Mutating a minibinder against a tripartite tricarboxylate transporter substrate binding protein

The target is a tripartite tricarboxylate transporter substrate binding protein from Alcaligenaceae.

Target sequence: MLGALCGGAQAAADWPAQPITIIVPFPPGGATDVMARLFAPRIEAAIGRPVVVENKSGAGGTIGTQQVARARNDGYTLLWGTVATHGIGPNIYKKLSYDAVADFEPVVHVVDQPYVLVAHPSTKISSVAELRKQAQARPGQISVASAGVGTAADMLLRKFQADTGSSLLGVPYKGAGPAMADLLGGQVDLAFDVILTTAPYIAAGKLVPLAVTSAQRSQTLPQVPTMAEAGVDGFVAAGWNGLFAPRGTPAPVIDRINAAVNQALQDPQINQRLQSEGSIPVGGTPGDFSRFIKAEIGSWGEVARKANVSLD

Starting binder: SLSLEEAKEKLVEEARSYLKNTLGLTDKQAKVYVEVSLDVLKDAKAPQEYVDRFEIIQQGLNH

Modelled complex:
């Protein structure tokens, strides 16, 4: 080949030269998968090559995450990561198969997904203050469903108990579906769950919202206070999604994918969809996301340590 | 699946499979889930087609 070609310009023009795969470490059809598939066409439109979503589920998201940690760093394999893979998991698995910081290049913080603390109407609990009063009177007797030990909902319960001094009864289920069904039937008193799944039941009066876990009120539930407004100072926690690339992925590749996602977050259709499900667009720089990941690992580490939580 | 009765039976079976195998619900949990969801659809004035489908599913689960 002739060496007279403009190597620098040719190197920039060579990527993307083939489809990009986004690995979702959870089953198809779930909330994480749906979110990734919402953004993939927008990334494709911005960068000019197909963006394919592939599900690699198992072991709480660790199988798919490990696969991307070990993938080539050429810009064609990305991870759709979450609070489970890059915040909670590092603190509750003693033998994690990847390093959430060292094995990845953070690309962009896509969305936050706040939780809401909800109660069954039969409890007559309609505020955090009332919950705390009843928990004081009957410690360990007010039940709170979760999707399993170490899940975001379970960790939020543990954080709530630590931050308020309340003693509640955690009831772990084998998934969010059974937890929600028992909550709707009144077999458990409370749950932390995402605004997307709870909002229709709240609107119909089947669940009573006590507080959202975001720093600001949700536009989806504008009458529901934050935990801080409800008297639990400093309680800010949420689920989230973000894009990651393998360690060593070139900065120009990271920057173009970052720009594509930040542009997608300005799309009115994207914003309307996120607002309808109570998700908050984030965006920003890879550096912003890097600082967020480190803070999240630290914050969930404090909760895990205080609650003595381990899955292995 | 030419008859109305056969179409209803297929709908109930598909719903039962989804509730049990995808959502992981027991029979009791599935009945509550569908009952509450049907109430939500009616309160929201959802299209009658969706309300009718959930009513068929509810009736099938209560058998």
């Amino acid at each position: 080949m002739l060496g007279a070609l403009c190597g620098g310009a040719q190197a920039a023009a060579d990527w993307p030269a083939q489809p990009i795969t986004i690995i979702v470490p959870f089953p198809p059809g779930g909330a994480t998968d749906v979110m990734a598939r919402l953004f993939a066409p927008r990334i494709e439109a911005a960068i000019g090559r197909p963006v394919v979503v592939e599900n690699k589920s198992g072991a709480g998201g660790t199988i798919g995450t490990q696969q991307v940690a070990r993938a080539r760093n050429d810009g064609y394999t990305l991870l759709w990561g979450t609070v489970a893979t890059h915040g909670i998991g590092p603190n509750i698995y003693k033998k994690l198969s990847y390093d959430a910081v060292a094995d990845f290049e953070p690309v962009v913080h896509v969305v936050d997904q706040p939780y809401v603390l909800v109660a069954h109407p039969s409890t007559k609990i309609s505020s955090v203050a009332e919950l705390r009063k009843q928990a004081q009177a009957r410690p360990g007797q007010i039940s709170v469903a979760s999707a399993g030990v170490g899940t975001a909902a379970d960790m939020l319960l543990r954080k709530f108990q630590a931050d308020t001094g309340s003693s509640l009864l955690g009831v772990p289920y084998k998934g969010a579906g059974p937890a929600m069904a028992d909550l709707l039937g009144g077999q458990v008193d409370l749950a932390f769950d995402v605004i997307l799944t709870t909002a229709p039941y709240i609107a119909a009066g089947k669940l009573v919202p006590l507080a959202v876990t975001s720093a600001q009120r949700s536009q989806t539930l504008p009458q529901v206070p934050t935990m801080a407004e409800a008297g639990v100072d400093g309680f800010v926690a949420a689920g989230w999604n973000g894009l990651f690339a393998p360690r060593g992925t070139p900065a120009p590749v990271i920057d173009r994918i970052n720009a594509a996602v930040n542009q997608a977050l300005q799309d009115p259709q994207i914003n309307q969809r996120l607002q309808s499900e109570g998700s908050i667009p984030v965006g920003g720089t890879p550096g912003d996301f890097s600082r967020f990941i480190k803070a999240e690992i630290g914050s969930w580490g404090e909760v895990a340590r205080k609650a003595n939580v381990s899955l292995d | 699946s030419l008859s109305l009765e056969e179409a209803k039976e297929k709908l109930v079976e598909e719903a039962r499979s989804y509730l049990k195998n995808t959502l992981g619900l027991t029979d009791k949990q599935a009945k509550v889930y569908v009952e509450v969801s049907l109430d939500v659809l009616k309160d929201a004035k959802a299209p009658q087609e969706y309300v009718d489908r959930f009513e068929i599913i509810q009736q099938g689960l209560n058998h």

All structures and binding effects described here are computed, and none has been measured.

With G24F and Q29W introduced, predicted affinity falls. The binder's Gln29, on helix 2, lies against the target's Pro178 and Ala181 and hydrogen bonds to Asp182, while its loop residue Gly24 grazes Pro178. The mutant cannot be placed reliably, so crowding by either aromatic ring is only a guess. The starting design remains the current lead.

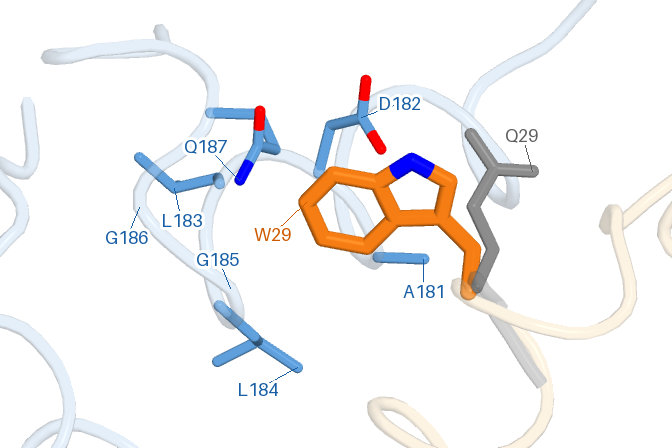
Q29W overlaid on the earlier pose near the target's Ala181 and Asp182, with the old side chain gray, the new one orange and target residues blue. These views use one predicted model apiece and draw its polar contacts as dashes; the text goes by what most predictions agree on, which may be fewer bonds.

The predicted effect of G24Q and S37T is neutral. Gln24 only brushes the target's Lys174 and Pro178. Thr37 gains a hydrogen bond to the target's Tyr201, but the binder's Val32 leaves Leu184, and the changes may cancel. Neither mutation is kept.

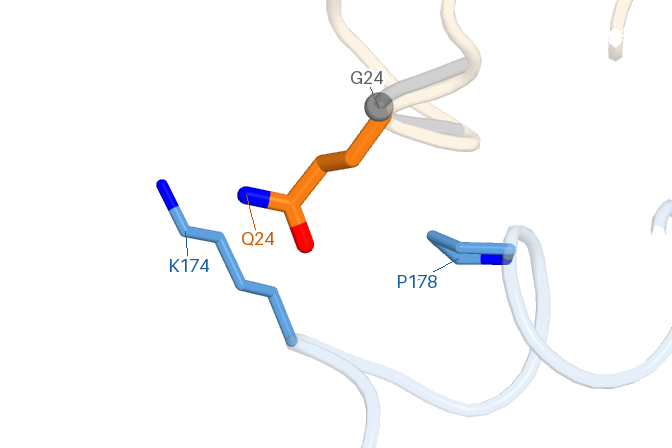
G24Q beside the target's Lys174 and Pro178.

The Y33M, Q59K form is predicted to perform far better than the current lead, and replaces it. On helix 2, Tyr33 hardly reaches the target's Tyr201, whereas Met33 settles against Met180, Ala181 and Leu184. A flexible, nonpolar side chain suits that hydrophobic patch. Position 59, on helix 3, has no lasting contact before or after, so methionine is the likelier cause, though the pair is not separated.

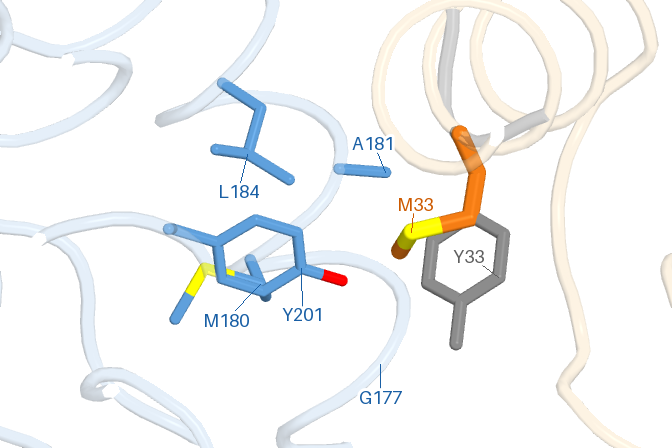
Y33M among the target's Met180, Ala181, Leu184 and Tyr201.

With R53F and I56Y in place, the binder underperforms the current lead in prediction, and both are dropped. Neither of these helix 3 positions holds onto the target before or after, so the contacts leave the loss unexplained.

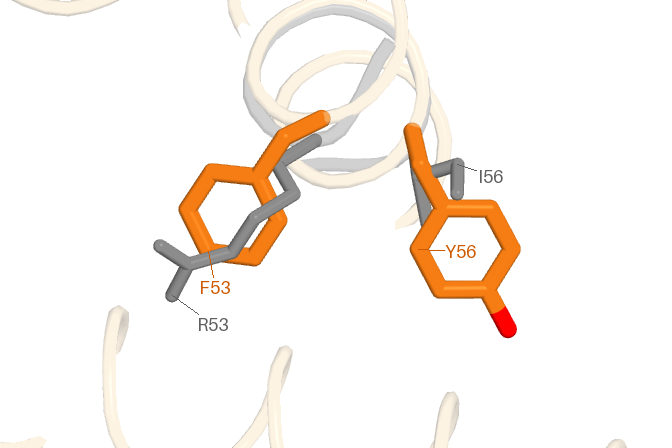
R53F and I56Y, with no target residue close enough to draw.

With V32W and M33L introduced, predicted affinity falls sharply. In the current lead, Val32 rests against the target's Leu184 and Gly185, and Met33 covers the adjoining patch. The mutant has no dependable pose. Tryptophan may be too large, or branched leucine may lack methionine's reach.

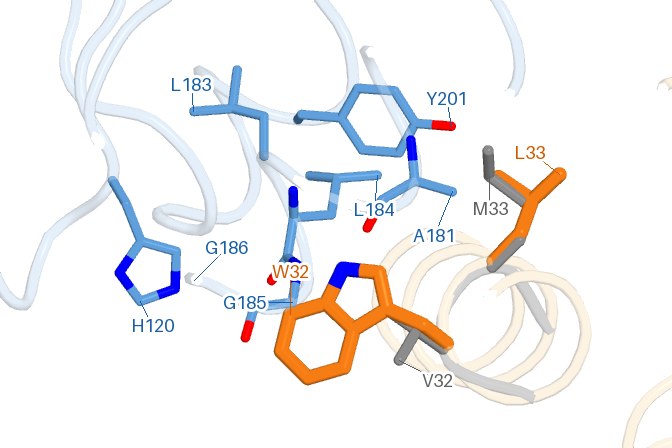
V32W and M33L overlaid on the earlier pose near the target's Ala181, Leu184 and Gly185.

The predicted effect of A46S is positive, and this mutant becomes the current lead. Neither alanine nor serine at this loop position engages the target. Elsewhere, the binder's Ser37 gains a hydrogen bond to Tyr201, its Ile57 meets Pro200, and its Lys59 reaches the target's Val34. Serine may act indirectly, by adjusting the loop before helix 3.

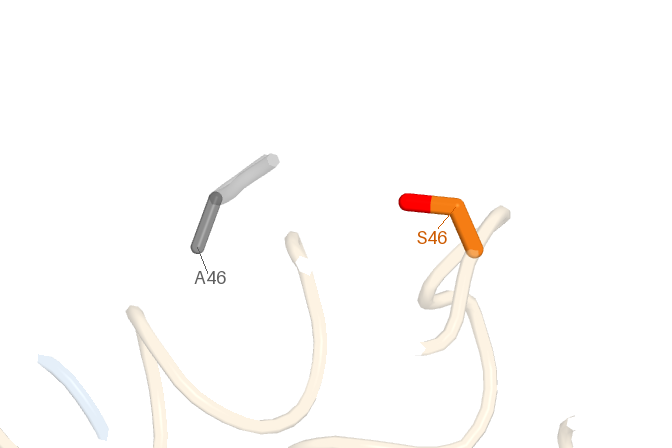
A46S, with the old binder overlaid on the new pose and no target residue close enough to draw.

The G24S, V40Y form is predicted to perform far worse than the current lead. Val40, on helix 2, nestles among the target's Pro200, Tyr201 and Ala204, but tyrosine retains only Pro200, suggesting that the ring does not fit. Ser24 also loses glycine's faint touch on Pro178 and may restrict the loop, so it could share the blame.

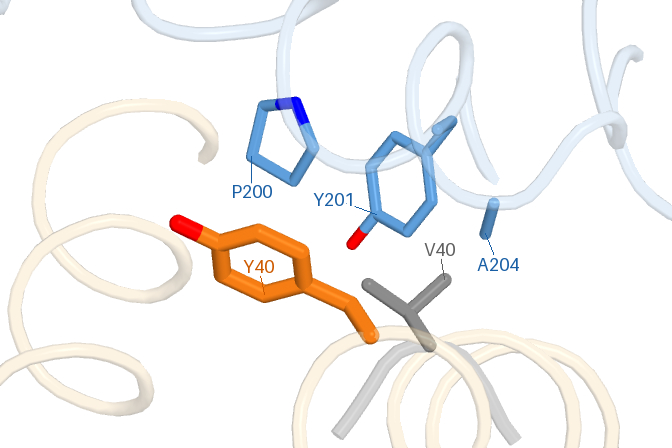
V40Y beside the target's Pro200, Tyr201 and Ala204.

With V34I and R53F in place, the binder is predicted to outperform the current lead, and both are carried forward. The binder's position 34 stays off the interface. Phe53, unlike arginine, lies against the target's Pro200 and Tyr201, whose rings are good partners for an aromatic side chain. The binder's Ile56 also gains Leu196, although Val40 and Ile57 leave Pro200 and Val32 leaves Leu184. Phe53 made no such contact when paired with I56Y, so its value probably depends on its surroundings.

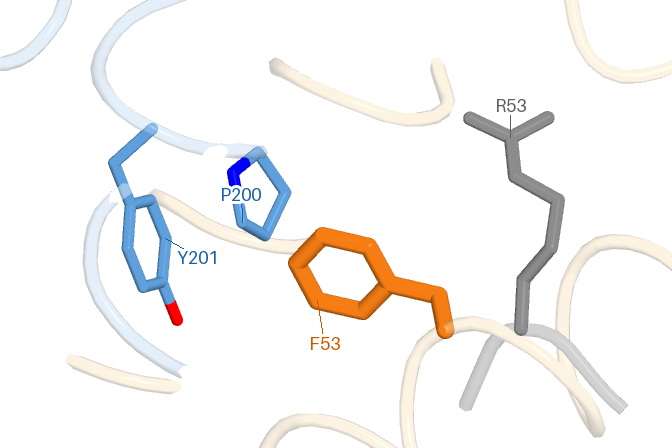
R53F against the target's Pro200 and Tyr201.

With V40L introduced, predicted affinity falls. Leucine keeps valine's contacts with the target's Tyr201, Ala204 and Lys206 and adds Pro200. However, the binder's Ser37 loses its hydrogen bond to Tyr201, and its Asp39 no longer lies against Lys206. The longer side chain seems to nudge helix 2 out of position.

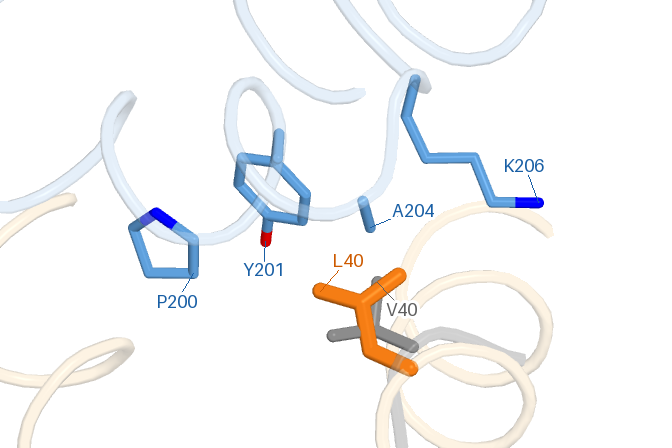
V40L among the target's Pro200, Tyr201, Ala204 and Lys206.

The predicted effect of V40L with H63Q is negative. Leu40 again comes with loss of the Ser37 bond. The binder's terminal His63 touches the target's Ala176 and Val194 and hydrogen bonds to Asp193, while glutamine only skims the surface. Since V40L is unfavorable alone, any extra cost from Gln63 is unclear.

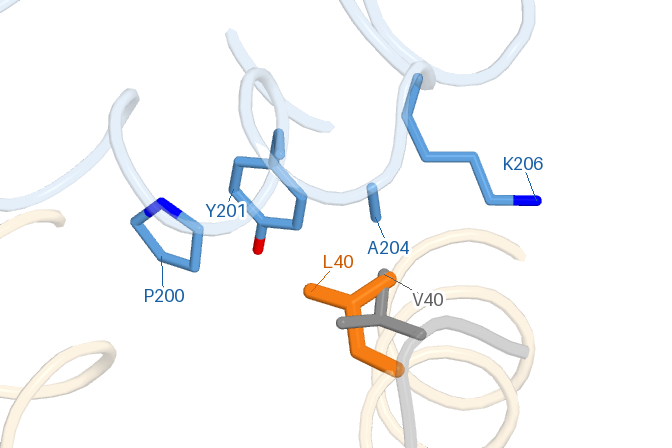
V40L, in the mutant with H63Q, near the target's Pro200, Tyr201, Ala204 and Lys206.

The V40L, I56Y form is predicted to perform on a par with the current lead, which stays. The binder's Ser37 bond is missing once more. Tyr56, however, keeps isoleucine's contact with the target's Leu196, adds Pro200 and hydrogen bonds to the Leu196 backbone, which plausibly offsets the cost of Leu40.

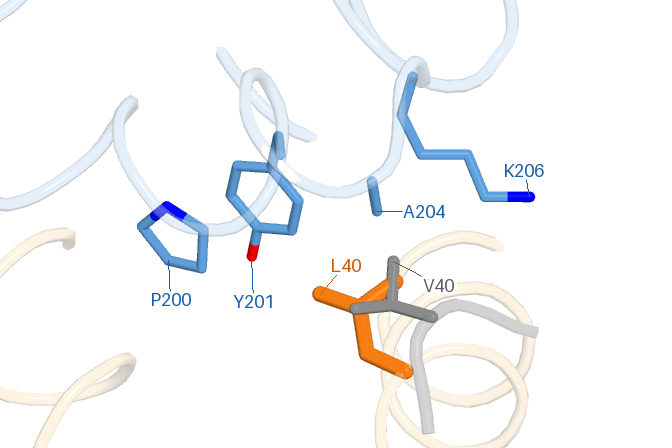
V40L, in the mutant with I56Y, near the target's Pro200, Tyr201, Ala204 and Lys206.

With K31E and I56Y in place, the binder matches the current lead in prediction, and neither is kept. The charge reversal on helix 2 lies off the interface. Tyr56 again covers the target's Leu196 and Pro200, now hydrogen bonding to the backbone at Leu196 and Ser276. Burying a hydroxyl costs it its bonds to water, which may be why these contacts bring no clear gain.

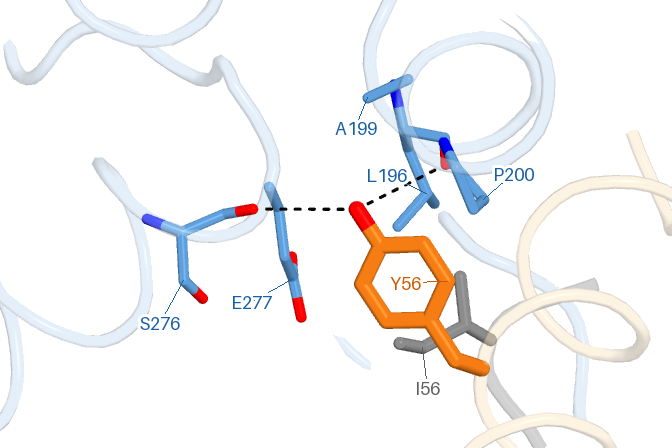
I56Y near the target's Leu196, Pro200 and Ser276.

With L25E and F53E introduced, predicted affinity drops steeply. The binder's loop residue Leu25 covers the target's Gly177, Pro178 and Ala181, and glutamate gives up Ala181. Glu53 loses Pro200 and only grazes Tyr201. Both mutations put a charge against largely nonpolar surface, and either could account for the loss.

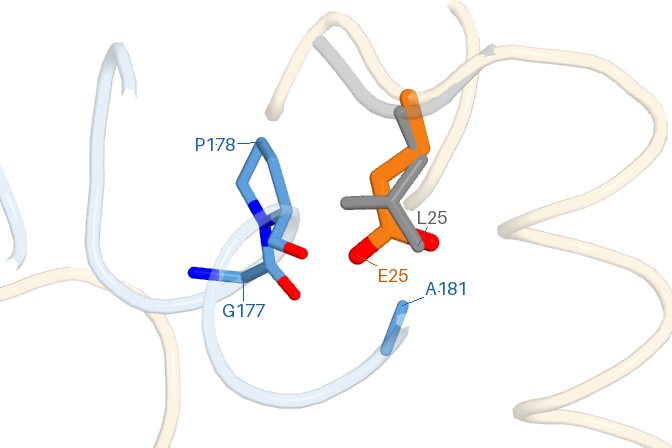
L25E beside the target's Gly177, Pro178 and Ala181.

The predicted effect of L23Q and H63F is neutral, leaving the current lead unchanged. Position 23, on helix 1, remains marginal, near the target's Pro178. Phe63 gives up the hydrogen bond to Asp193 but keeps Val194 and adds the target's Ala31 and Gln113. Nonpolar contact may make up for the lost bond.

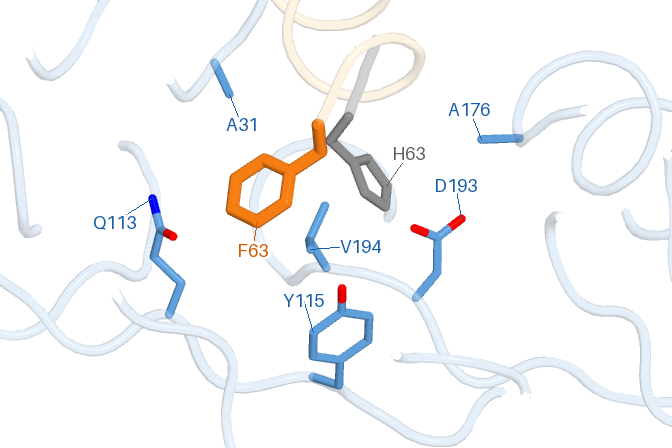
H63F among the target's Ala31, Gln113, Asp193 and Val194.

The Q29L, I56L form is predicted to perform far worse than the current lead. Leu29 still meets the target's Pro178 and Ala181, but it faces the Asp182 carboxylate with no way to hydrogen bond. Leu56 keeps Leu196 and adds Pro200. The lost glutamine bond is the more persuasive explanation, though it is not tested alone.

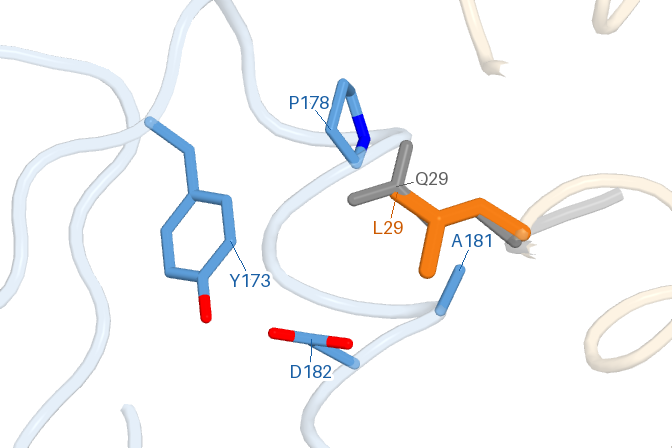
Q29L beside the target's Pro178, Ala181 and Asp182.

With L25I and I57R in place, the binder is predicted to underperform the current lead by a wide margin. Ile25 touches the same target residues as leucine. On helix 3, Arg57 abandons isoleucine's contact with the target's Tyr201 for Leu196 and Pro200, hydrogen bonding to the backbone at Leu196 and Ser276. Meanwhile the binder's Ile56, Met33 and Ser37 lose Leu196, Leu184 and Tyr201, respectively. Arginine may be disturbing the wider fit.

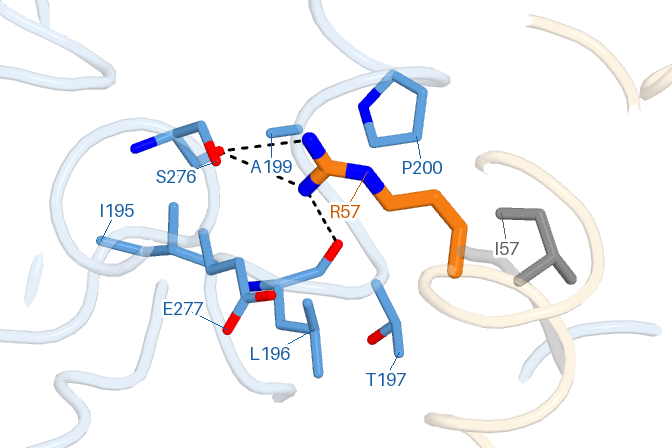
I57R near the target's Leu196, Pro200 and Ser276.

With Q48E introduced, predicted affinity holds steady. This helix 3 position has no persistent target contact as either amide or acid, and the mutation is not retained.

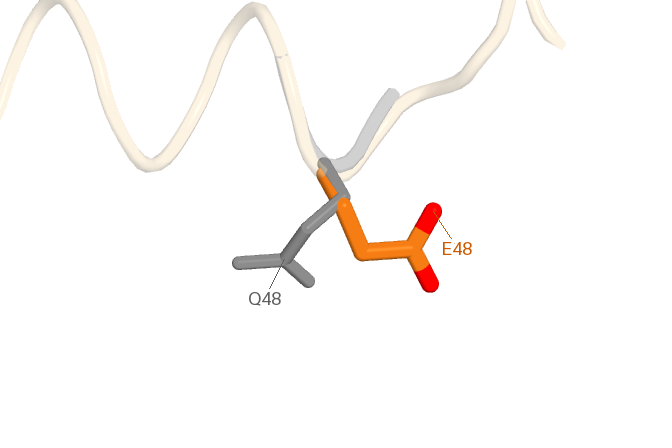
Q48E, with no target residue close enough to draw.

The best design overall carries Y33M, V34I, A46S, R53F and Q59K. It is predicted to bind far better than the starting design, with a confidently modelled interface.

Final binder: SLSLEEAKEKLVEEARSYLKNTLGLTDKQAKVMIEVSLDVLKDAKSPQEYVDFFEIIQKGLNH

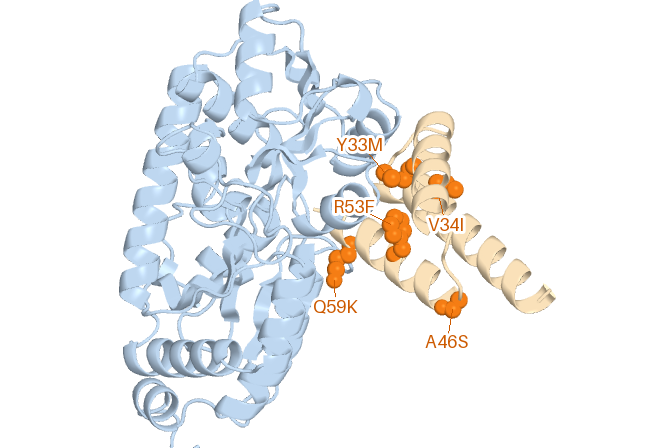
The final complex, with the target pale blue, the binder pale orange and side chains that differ from the start as orange spheres.

The predictions favor nonpolar cover for two target patches. From Gly177 to Leu184, the binder supplies Leu25, a flexible Met33 and Leu61. Around Leu196, Pro200, Tyr201 and Ala204, it supplies compact valines at 36 and 40, an aromatic Phe53, and Ile56 and Ile57.

Polar partners border these patches in the model. The binder's Gln29 hydrogen bonds to Asp182 and its Ser37 to Tyr201, while its Asp39 and Lys59 form salt bridges with Lys206 and Glu277. The binder's tail adds backbone bonds to the target's Ala31 and Thr197, and its His63 bonds to Asp193, although phenylalanine appears tolerated there. Serine is favored at binder position 46, away from the interface.

The predictions argue against enlarging Val40 and, with less certainty because the mutations come in pairs, against charges at binder positions 25, 53 and 57, bulk at 32, or losing the amide at 29. Added contacts tend not to help when the existing fit is disturbed to make them.